The difficulty with this site is that it is greasy and charged at once. It is a mostly helical surface where aliphatic side chains form a strip a binder could cover, but acids, serines and threonines surround that strip, and an aromatic residue and a proline sit at one end. A binder has to bury enough hydrophobic surface to hold on while giving the polar rim something to pair with. The target is a hemerythrin-like protein from bacteria, a family generally known for helical bundles that can carry a di-iron centre.

The binder is a 77-residue minibinder made of three helices. Everything below, structures and binding effects alike, is computed: the effects come from scoring modelled interfaces, and nobody has measured them at the bench.

Target sequence: MTDQACPVEWTPDLSVGIEAIDDDHKTFFVVVDLMQSAIRENPQNLEAILRSSITILQEYVNGHFLREERAMEAAGYAKLEEHRALHEEFKAKAQQIIETFNKITDHDEQNKVAQKLAEVVHSWICDHIAKVDMAYKDSLKAEHVDSRPLAFLSQEADEGGDDNDFDLLSMIPEDGPH

Starting binder sequence: SVIFKLAKLLIRYLKPSEKYAKSNGEDSEYYEQMEDLTEQLIDIIEEDDDDEEDEEEKEEEVAEIAQKLVDIIKRRR

Predicted complex (target, then binder):
Amino acid sequence: MTDQACPVEWTPDLSVGIEAIDDDHKTFFVVVDLMQSAIRENPQNLEAILRSSITILQEYVNGHFLREERAMEAAGYAKLEEHRALHEEFKAKAQQIIETFNKITDHDEQNKVAQKLAEVVHSWICDHIAKVDMAYKDSLKAEHVDSRPLAFLSQEADEGGDDNDFDLLSMIPEDGPH
Amino acid sequence: SVIFKLAKLLIRYLKPSEKYAKSNGEDSEYYEQMEDLTEQLIDIIEEDDDDEEDEEEKEEEVAEIAQKLVDIIKRRR
């Protein structure tokens, strides 16, 4: 993996030809940059910024995956279930890192875990776009895509969450067994 | 600044395209609260000020509004 260039930010080479999805992808790069910049600059409110960044990341993941999966379903894309499984694998990996971050109270250790999360997200989105999303480029069209802001899609992903364990925000305590 | 990067992410999260806003008609209190706070962020970010002391106050104000937005998002879920 040391020889593969992963751009610091979204570039047109990563376009899948659908504006709403390209915008989602751009946002993942921006979240990574925010987390890395925050750790590097070490402002007084760093912990709050990192927690906010993680919340936004979870919203973007849930909303973006729902947008993609619904578009693939509407298009009748043959590899939808394979693609969905890759999304679930990433959610599980990210969830473990976020749970670790939430359990740590030492600020230096929190920063190391946040940096690891940023690296995992950056590596994943580059690889996923280039190898997996590009495969649907000729199959998906704008008419298949729900182009609403992520806030609406994230809410819809969450509203089905009582029987659907794909919600990264399930860490928010309510009254559960945890 | 890092705070302005966070604010821009929150703005992208809610800001609908003109096409979507007309076709959807959503009007829940949840989205109204977020839209109001998002507009406040936009207004502050668009106030271009050369004074470094004003810039620190803007960063503090942006941080407070951003935290309110994040709290609303967490409470919703």
């Amino acid at each position: 993996m040391t020889d593969q260039a992963c751009p610091v930010e979204w570039t047109p080479d990563l376009s899948v030809g659908i504006e709403a999805i390209d915008d989602d992808h751009k946002t993942f790069f921006v979240v990574v940059d925010l987390m890395q910049s925050a750790i590097r600059e070490n402002p007084q409110n760093l912990e709050a910024i990192l927690r906010s960044s993680i919340t936004i990341l979870q919203e973007y993941v849930n909303g973006h995956f729902l947008r993609e999966e619904r578009a693939m379903e509407a298009a009748g894309y043959a590899k939808l279930e394979e693609h969905r499984a890759l999304h679930e694998e990433f959610k599980a990996k990210a969830q473990q890192i976020i749970e670790t971050f939430n359990k740590i109270t030492d600020h230096d250790e929190q920063n190391k875990v946040a940096q690891k999360l940023a690296e995992v997200v950056h590596s994943w989105i580059c690889d996923h776009i280039a190898k997996v999303d590009m495969a649907y480029k000729d199959s998906l069209k704008a008419e298949h895509v729900d182009s609403r802001p992520l806030a609406f899609l994230s809410q819809e992903a969450d509203e089905g969450g009582d029987d659907n364990d794909f919600d990264l925000l399930s860490m928010i305590p309510e009254d559960g067994p945890h | 600044s890092v705070i302005f990067k966070l604010a821009k992410l929150l703005i992208r999260y809610l800001k609908p395209s003109e096409k979507y806003a007309k076709s959807n008609g959503e009007d829940s209190e949840y989205y109204e609260q977020m839209e109001d706070l998002t507009e406040q962020l936009i207004d502050i970010i668009e106030e271009d000020d050369d004074d470094e002391e004003d810039e620190e106050e803007k960063e503090e104000e942006v941080a407070e509004i951003a935290q309110k937005l994040v709290d609303i998002i967490k409470r919703r879920r």

In the starting model, binder helix 1 does most of the work. Val2, Leu6, Leu9 and Leu10 cover target residues from Val30 to Ile56, Tyr13 sits centrally by target Glu59 and Ala151, and Tyr20 reaches target Pro149 and Phe152. Helix 2 contributes Tyr31, and helix 3 contributes Val70, Ile73 and Lys74. Arg77, at the C-terminal end, pairs with target Glu59 and Asp158. Each trial below is compared with the reference, meaning the best design so far.

**Trial 1: Tyr13Ile**

Binder Tyr13 is in helix 1. In the reference it hydrogen-bonds to target Glu59, rests against Glu59, Tyr60, Leu150 and Ala151, and shares a backbone hydrogen bond with Ala151. The substitution replaces its polar-tipped ring with a branched aliphatic chain.

The modelled interaction gets plainly weaker, so the reference stays as it is. Ile13 touches target Ile56, Leu150 and Ala151, and its backbone now bonds to Leu150. The binder also settles differently, and Leu9 loses its contacts with Tyr60. A likely reason is that isoleucine has no side-chain group to hydrogen-bond with Glu59.

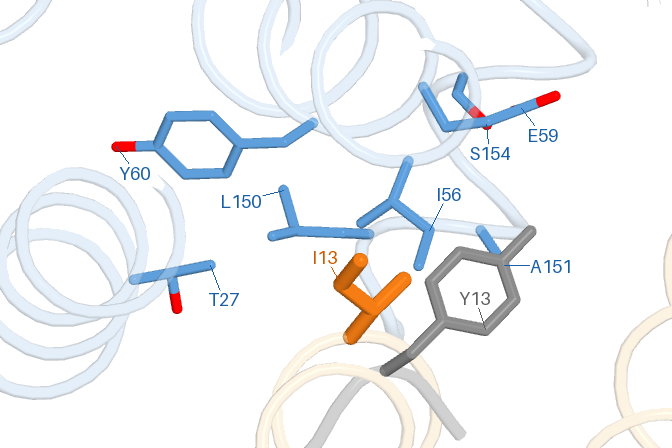
Tyr13Ile, with the old side chain in gray, the new one in orange and target residues, including Ile56, Glu59, Tyr60, Leu150 and Ala151, in blue. Throughout, dashed lines are the polar contacts of just the one model drawn; the text follows the consensus of the predictions, so the two can differ.

**Trial 2: Tyr13Met/Pro16Tyr**

The same tyrosine becomes methionine, a flexible, non-aromatic chain. One helical turn further on, Pro16 becomes tyrosine; the proline has no lasting contact with the target in the reference.

This pair is predicted to weaken binding by a large margin, and the reference is kept. Met13 lies against target Ile56, Glu59 and Tyr60 but loses Leu150, Ala151 and the hydrogen bonds. Tyr16 only grazes Pro149, and the binder shifts on the surface. Methionine probably cannot replace tyrosine's polar contact with Glu59, though the share owed to Tyr16 is unknown.

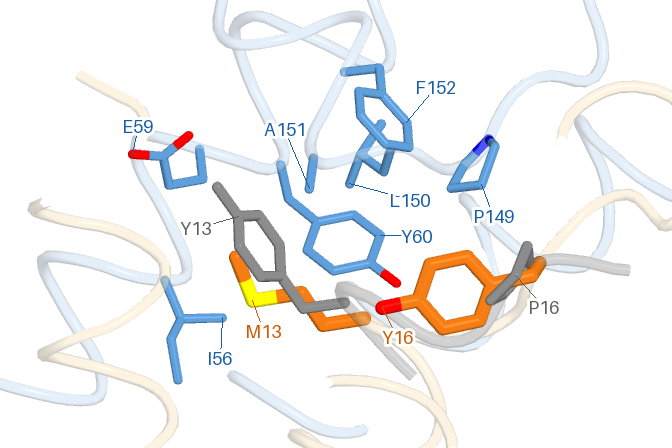
Tyr13Met/Pro16Tyr, with target residues including Glu59, Tyr60, Pro149, Leu150 and Ala151.

**Trial 3: Lys5Tyr/Val70Leu**

Binder Lys5, near the start of helix 1, forms a salt bridge with target Asp33 and a hydrogen bond to Ser37. Val70, in helix 3, rests on Ser52 and Thr55. Here the lysine becomes an aromatic residue and the valine a longer aliphatic one.

The double variant is expected to be a far weaker binder, and neither change is kept. The model gives no trustworthy placement for it, so there are no new contacts to read. Losing the positive charge opposite Asp33 may contribute, but the two substitutions cannot be separated.

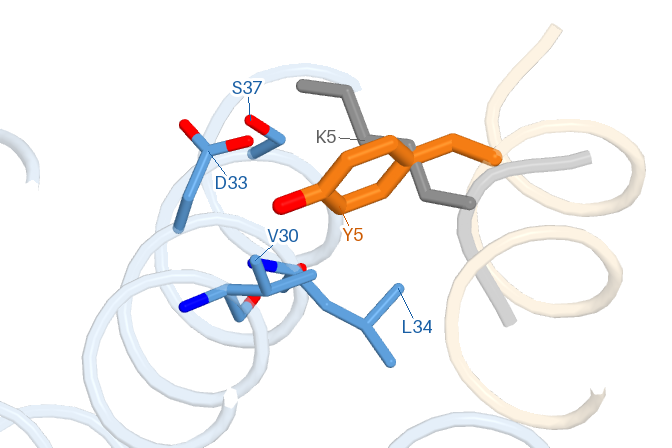
Lys5Tyr, laid onto the earlier design's pose, with target Val30, Asp33, Leu34 and Ser37.

**Trial 4: Arg12Glu/Tyr31Arg/Ile73Met**

Binder Arg12, in helix 1, hydrogen-bonds to the backbone of target Asp23 and to Thr27. Tyr31, in helix 2, covers Ala151, Phe152 and Gln155 and hydrogen-bonds to Gln155. Ile73, in helix 3, lies on Glu59. The three substitutions reverse a charge, replace an aromatic ring with a charged chain, and swap one hydrophobic residue for a more flexible one.

Together they are predicted to diminish binding severely, and the reference does not change. Again the complex cannot be placed reliably, so the contacts explain nothing here. A glutamate near acidic Asp23 would be expected to meet repulsion, but that is only one of three possible causes.

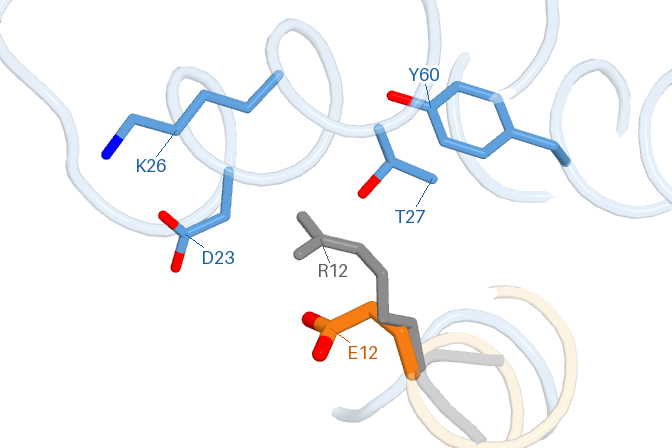
Arg12Glu, with target Asp23, Lys26, Thr27 and Tyr60.

**Trial 5: Tyr13Gln/Tyr31His**

Both tyrosines, with the contacts described above, give way to smaller polar residues: glutamine at 13 and histidine at 31.

The modelled interaction gets weaker, plainly so, and both tyrosines stay. Gln13 touches only target Ile56 and Tyr60, while His31 keeps Phe152 but loses Ala151 and Gln155. Leu9 also gives up its contacts with Tyr60. The likely cost is lost aromatic surface; glutamine can hydrogen-bond in principle, yet the model shows no such bond to Glu59.

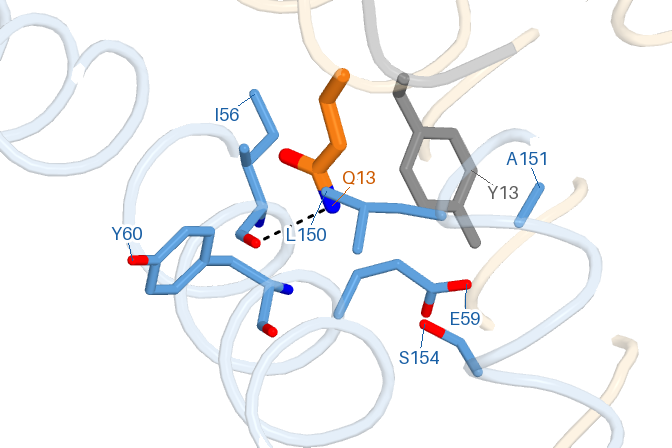
Tyr13Gln, with target residues including Ile56, Glu59, Tyr60, Leu150 and Ala151.

**Trial 6: Arg12Leu**

This single substitution takes Arg12, with its hydrogen bonds to the Asp23 backbone and Thr27, and puts a neutral aliphatic chain in its place.

It is expected to be a much weaker binder, and Arg12 remains. Leu12 still rests on target Thr27, but the binder moves, Leu6 loses Ser52 and Lys74 loses Thr55. The probable problem is a greasy chain where the surroundings are polar and acidic.

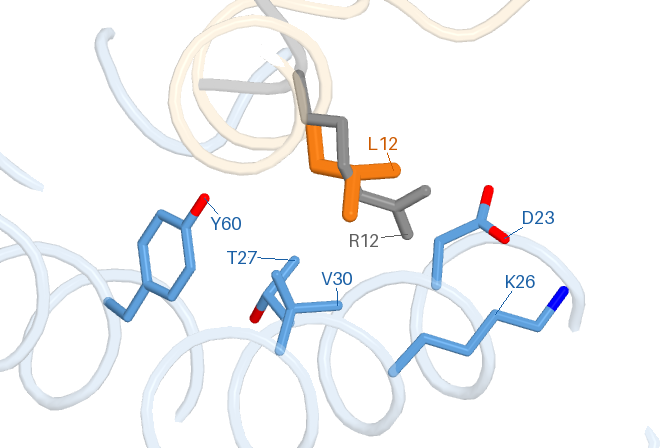
Arg12Leu, with target Asp23, Lys26, Thr27, Val30 and Tyr60.

**Trial 7: Leu6Tyr/Leu9Ala**

Binder Leu6 lies on target Leu34 and Ser52. Leu9 covers Val30, Val31, Leu34, Ile56 and Tyr60, and its backbone hydrogen-bonds to Tyr60. One leucine is enlarged to tyrosine and the other cut down to alanine.

The pair is predicted to weaken binding plainly, leaving the reference in place. Tyr6 keeps both old contacts and adds Ile56. Ala9 retains the backbone bond but none of the side-chain contacts, and Val70 and Lys74 lose their hold on the Thr55 region. Alanine is probably too small to cover the aliphatic strip, although Tyr6 could share the blame.

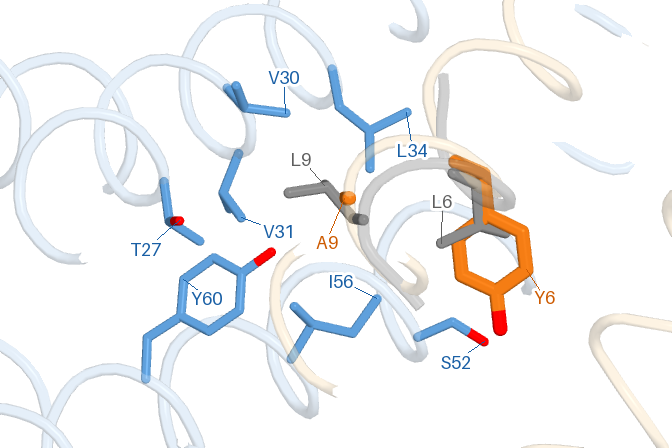
Leu6Tyr/Leu9Ala, with target residues including Val30, Val31, Leu34, Ser52, Ile56 and Tyr60.

**Trial 8: Asn24Trp/Tyr31Val/Lys74Thr**

Binder Asn24, near the end of helix 1, makes only a faint contact with target Arg148. Tyr31 covers Ala151, Phe152 and Gln155, and Lys74 lies along Thr55. The changes add one large aromatic residue, remove another and shorten a lysine.

The predicted effect is to diminish binding clearly, and all three are dropped. Trp24 does find Pro149, Ala151 and Phe152, but Val31 reaches nothing lasting and Thr74 hardly meets Thr55. The new tryptophan may not make up for the aromatic and polar contacts lost with Tyr31.

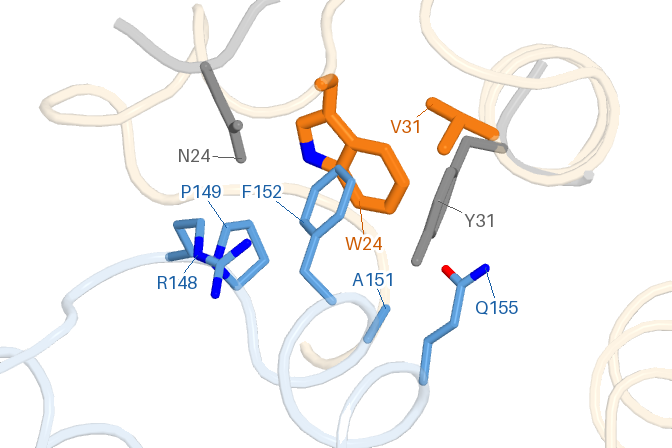
Asn24Trp/Tyr31Val, with target Arg148, Pro149, Ala151, Phe152 and Gln155.

**Trial 9: Tyr13Trp/Lys74Arg**

Tyr13 becomes a larger aromatic residue, and Lys74, which lies along target Thr55, becomes arginine with its charge preserved.

This combination is expected to be a weaker binder, by a plain margin, so the reference holds. Trp13 keeps Glu59, Leu150 and Ala151 but loses Tyr60 and the hydrogen bonds. Arg74 gains a hydrogen bond to Thr55. The missing bond to Glu59 is a plausible cause, suggesting that a ring alone is not enough at 13.

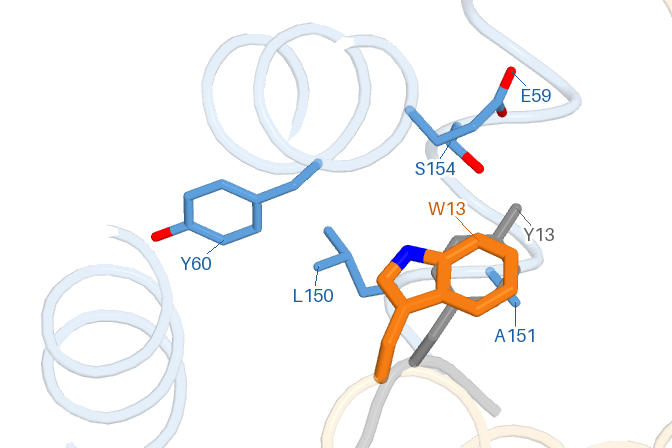
Tyr13Trp, with target Glu59, Tyr60, Leu150, Ala151 and Ser154.

**Trial 10: Ser23Lys/Ala63Ser**

Binder Ser23, late in helix 1, has no lasting contact with the target. Ala63, in helix 3, lightly meets target Asn45. The substitutions add a positive charge at 23 and a small hydroxyl at 63.

The pair is predicted to strengthen binding plainly, and both changes enter the reference. The contacts do not explain why: Lys23 still touches nothing on the target, Ser63 meets Asn45 as lightly as before, and the backbone hydrogen bonds from Leu9 to Tyr60 and between Tyr13 and Ala151 disappear. Nor can the gain be assigned to either change.

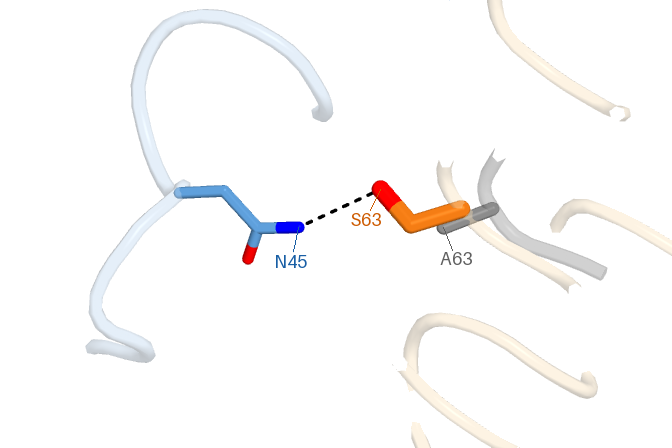
Ala63Ser, with target Asn45.

**Trial 11: Arg12Lys**

In the updated reference, binder Arg12 hydrogen-bonds to target Thr27 but no longer to the Asp23 backbone. Lysine keeps the positive charge on a slimmer end group.

The modelled interaction gets plainly stronger, and Lys12 joins the reference. It lies against Thr27, while Leu6 gains Ile49, Tyr13 gains Ile56 and Tyr31 regains its bond to Gln155; Leu6 loses Ser52 and Lys74 loses Thr55. Retained charge suits this acidic neighbourhood, but it does not explain why lysine should outdo arginine.

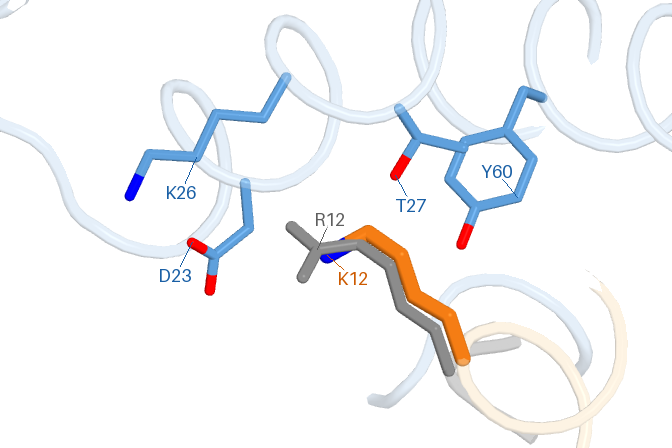
Arg12Lys, with target Asp23, Lys26, Thr27 and Tyr60.

**Trial 12: Arg76Lys**

Binder Arg76, near the end of helix 3, forms salt bridges with target Glu59 and Asp158, hydrogen-bonds to Ser154 and rests on Gln155. This is another swap between positively charged residues.

Predicted binding is essentially unchanged, so Arg76 stays. Lys76 keeps only the contact with Gln155. Its positive charge remains near the target's acids, which may help soften the loss of the direct pairings.

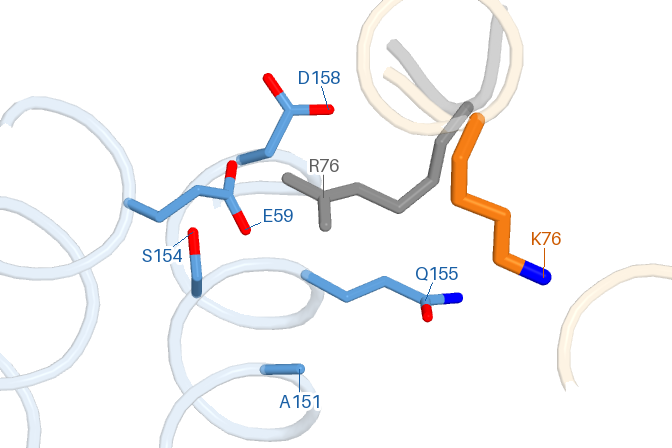
Arg76Lys, with target Glu59, Ala151, Ser154, Gln155 and Asp158.

**Trial 13: Ile3Leu/Leu9Pro/Tyr13Phe**

All three residues are in binder helix 1. Ile3 lies on target Ile49, Leu9 on Val31 and Ile56, and Tyr13 on Ile56, Glu59, Leu150 and Ala151, with its hydrogen bond to Glu59. The changes reshape an aliphatic chain, put proline inside the helix and remove tyrosine's hydroxyl.

The triple variant is predicted to diminish binding drastically, and none of it is kept. No dependable placement comes out of the model. Proline commonly disrupts a helix when placed within it, making it a reasonable suspect, but this trial does not isolate it.

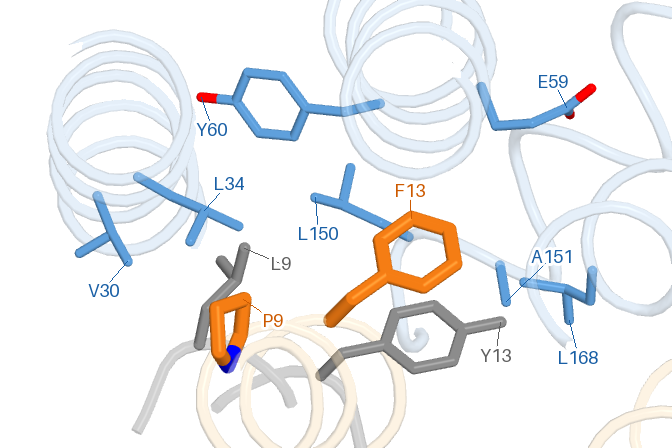
Leu9Pro/Tyr13Phe, with target residues including Val30, Leu34, Glu59, Tyr60, Leu150 and Ala151.

**Trial 14: Val2His/Lys8Arg/Gln67Leu**

Binder Val2, at the start of helix 1, rests on target Ser37, Ala38, Glu41 and Ile49. Lys8, in the same helix, and Gln67, in helix 3, have no lasting target contacts. The set introduces an aromatic polar residue, a conservative charge swap and a hydrophobic side chain.

It is expected to be a plainly stronger binder, and all three changes are carried forward. His2 hydrogen-bonds to Ser37 and Glu41 and reaches Leu34 and Pro43, though it gives up Ile49. Leu67 now covers Ala48, while Arg8 still touches nothing. Lys5 loses its polar contacts with Asp33 and Ser37. The new contacts at 2 and 67 plausibly outweigh that loss, but their shares are unknown.

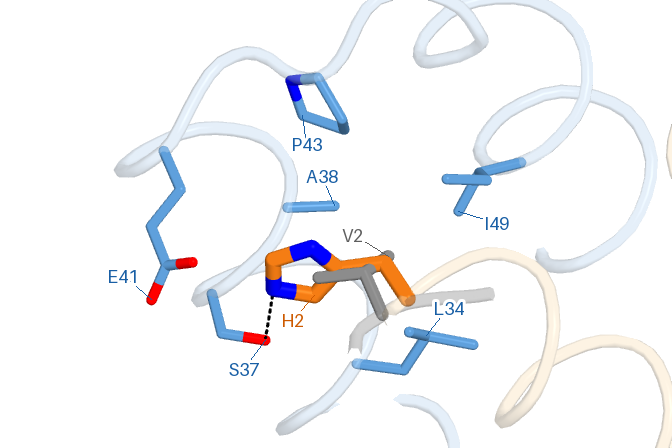
Val2His, with target residues including Leu34, Ser37, Ala38, Glu41 and Pro43.

**Trial 15: Leu6Val/Ile11Val/Tyr31Trp**

Binder Leu6 now touches target Leu34, Ile49 and Ser52. Ile11, also in helix 1, does not contact the target, and Tyr31 covers Ala151 and Phe152. Two aliphatic residues are trimmed, and an aromatic one is enlarged.

The trio is predicted to weaken binding plainly, and the reference is retained. Val6 keeps only Ile49. Trp31 holds Ala151 and Phe152 and adds contact and a hydrogen bond with Gln155. The shorter side chain at 6 is a likely cost, since the local contacts at 31 improve.

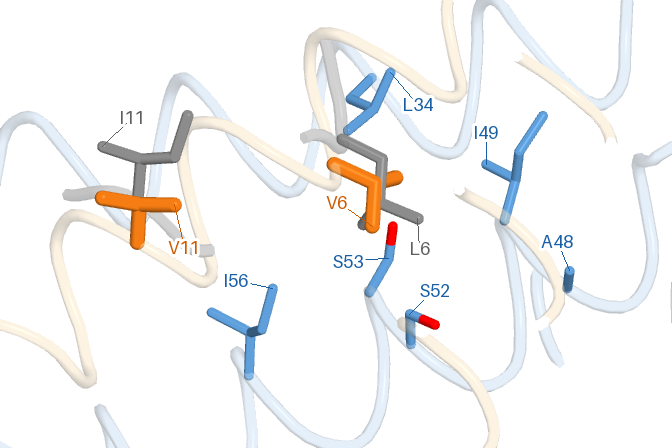
Leu6Val/Ile11Val, with target residues including Leu34, Ala48, Ile49, Ser52 and Ile56.

**Trial 16: Glu59Thr**

This is the binder's own Glu59, in helix 3, not the target's Glu59. It brushes target Asn45, and threonine removes its negative charge.

The modelled interaction gets weaker by a plain margin, so the binder keeps Glu59. Thr59 actually meets Asn45 more firmly, and Lys5 recovers its salt bridge with Asp33. Yet His2 loses Leu34 and its bond to Ser37, and Ile3 loses Asn45. Those losses fit the result better than the local contact does, but why they follow from this change is unclear.

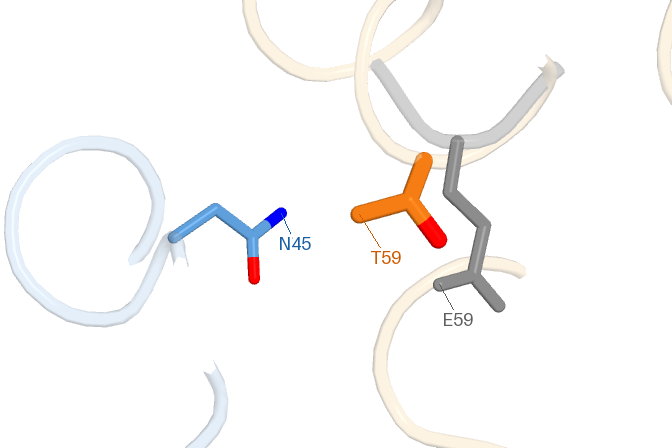
Binder Glu59Thr, with target Asn45.

**Trial 17: Leu6Val/Ile65Arg**

Leu6, with its contacts to target Leu34, Ile49 and Ser52, is again shortened to valine. Ile65, in helix 3, has no lasting target contact and becomes a long, charged arginine.

The pair is predicted to weaken binding by a large margin, and neither change is adopted. Val6 only skims its neighbours, Arg65 finds no partner, and the binder shifts. At the C-terminal end, Arg76 loses Gln155 and Arg77 its salt bridge with Asp158. Valine's smaller size probably hurts, though Arg65 may matter as much.

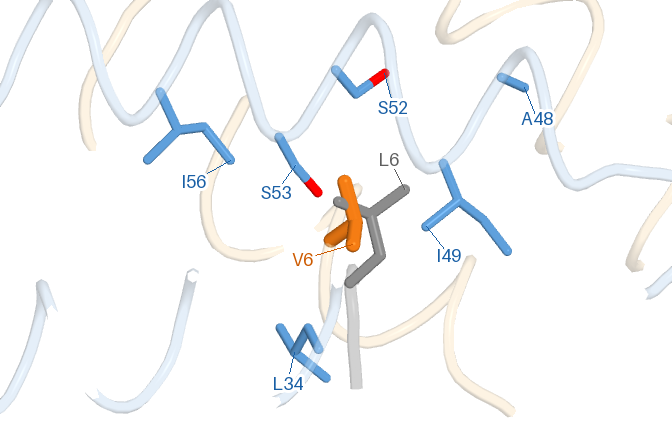
Leu6Val, with target residues including Leu34, Ala48, Ile49, Ser52 and Ile56.

**Trial 18: Tyr13Lys/Asn24Phe/Glu26Tyr**

Tyr13 touches target Glu59, Tyr60, Leu150 and Ala151 and hydrogen-bonds to Glu59. Asn24 has no lasting contact, and Glu26, in the loop after helix 1, lightly meets Phe152. The changes put a flexible charge at 13 and aromatic rings at 24 and 26.

This variant is expected to be a far weaker binder, and the reference stands. Lys13 turns to Thr27 and Tyr60, leaving Glu59, Leu150 and Ala151. Tyr26 does rest on Phe152, but Phe24 touches nothing. Lys12 loses its bond to Thr27, and Pro16 loses Pro149. Lysine likely cannot replace the tyrosine's combination of ring and hydroxyl.

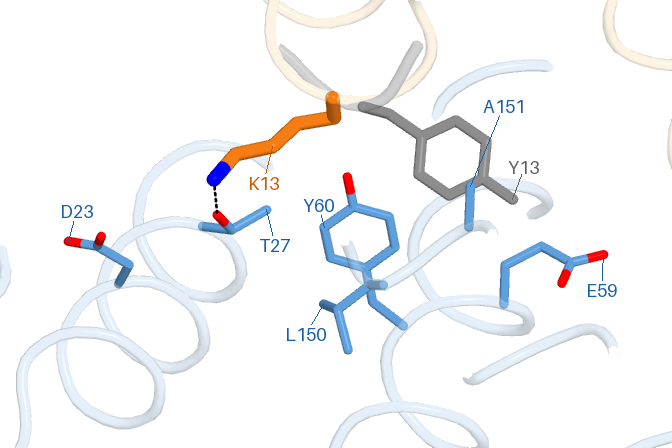
Tyr13Lys, with target residues including Asp23, Thr27, Glu59, Tyr60, Leu150 and Ala151.

**Where the design ends up**

The best design is the reference left after Trial 14. It carries Val2His, Lys8Arg, Arg12Lys, Ser23Lys, Ala63Ser and Gln67Leu, and is predicted to bind far more strongly than the starting design.

Final binder sequence: SHIFKLARLLIKYLKPSEKYAKKNGEDSEYYEQMEDLTEQLIDIIEEDDDDEEDEEEKEEEVSEIALKLVDIIKRRR

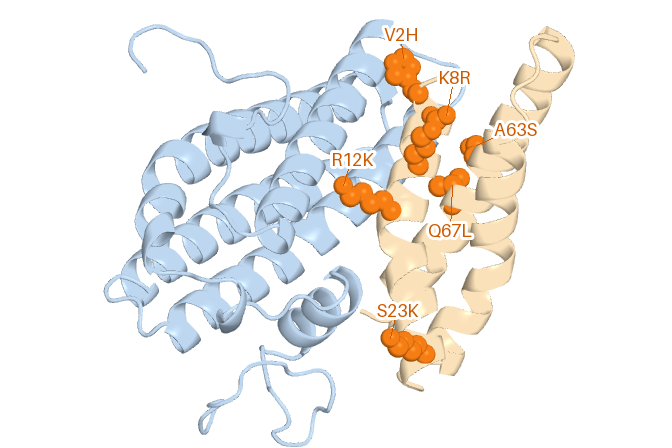
The whole final complex, with the target in pale blue, the binder in pale orange and the side chains that differ from the start as orange spheres.

**What this target wants from a binder**

The predictions favor tyrosine at 13, where it joins aromatic surface to a hydrogen bond with target Glu59. Every replacement tried there accompanies weaker predicted binding, although only isoleucine was tested alone. Tyrosine also looks best at 31, against target Ala151 and Phe152, but its replacements always came with other changes.

At 12, the predictions favor a positive charge near target Asp23 and Thr27: lysine over arginine, with leucine much worse. Glutamate also fared badly, in company. At 76, lysine and arginine look interchangeable.

Along the aliphatic strip, leucine is the safer choice at 6 and 9. Shortening either, or placing proline at 9, coincides with losses, though never in isolation. Histidine at 2, for target Ser37 and Glu41, and leucine at 67, for target Ala48, are promising as part of a set.

Finally, positions with little or no target contact still deserve care. Lysine at 23 and serine at 63 arrived with an unexplained gain, while replacing the binder's own Glu59 with threonine brought a loss. The predictions advise against trimming the hydrophobic contacts, giving up the charge at 12, or trading Tyr13 for a residue that offers only part of what it does.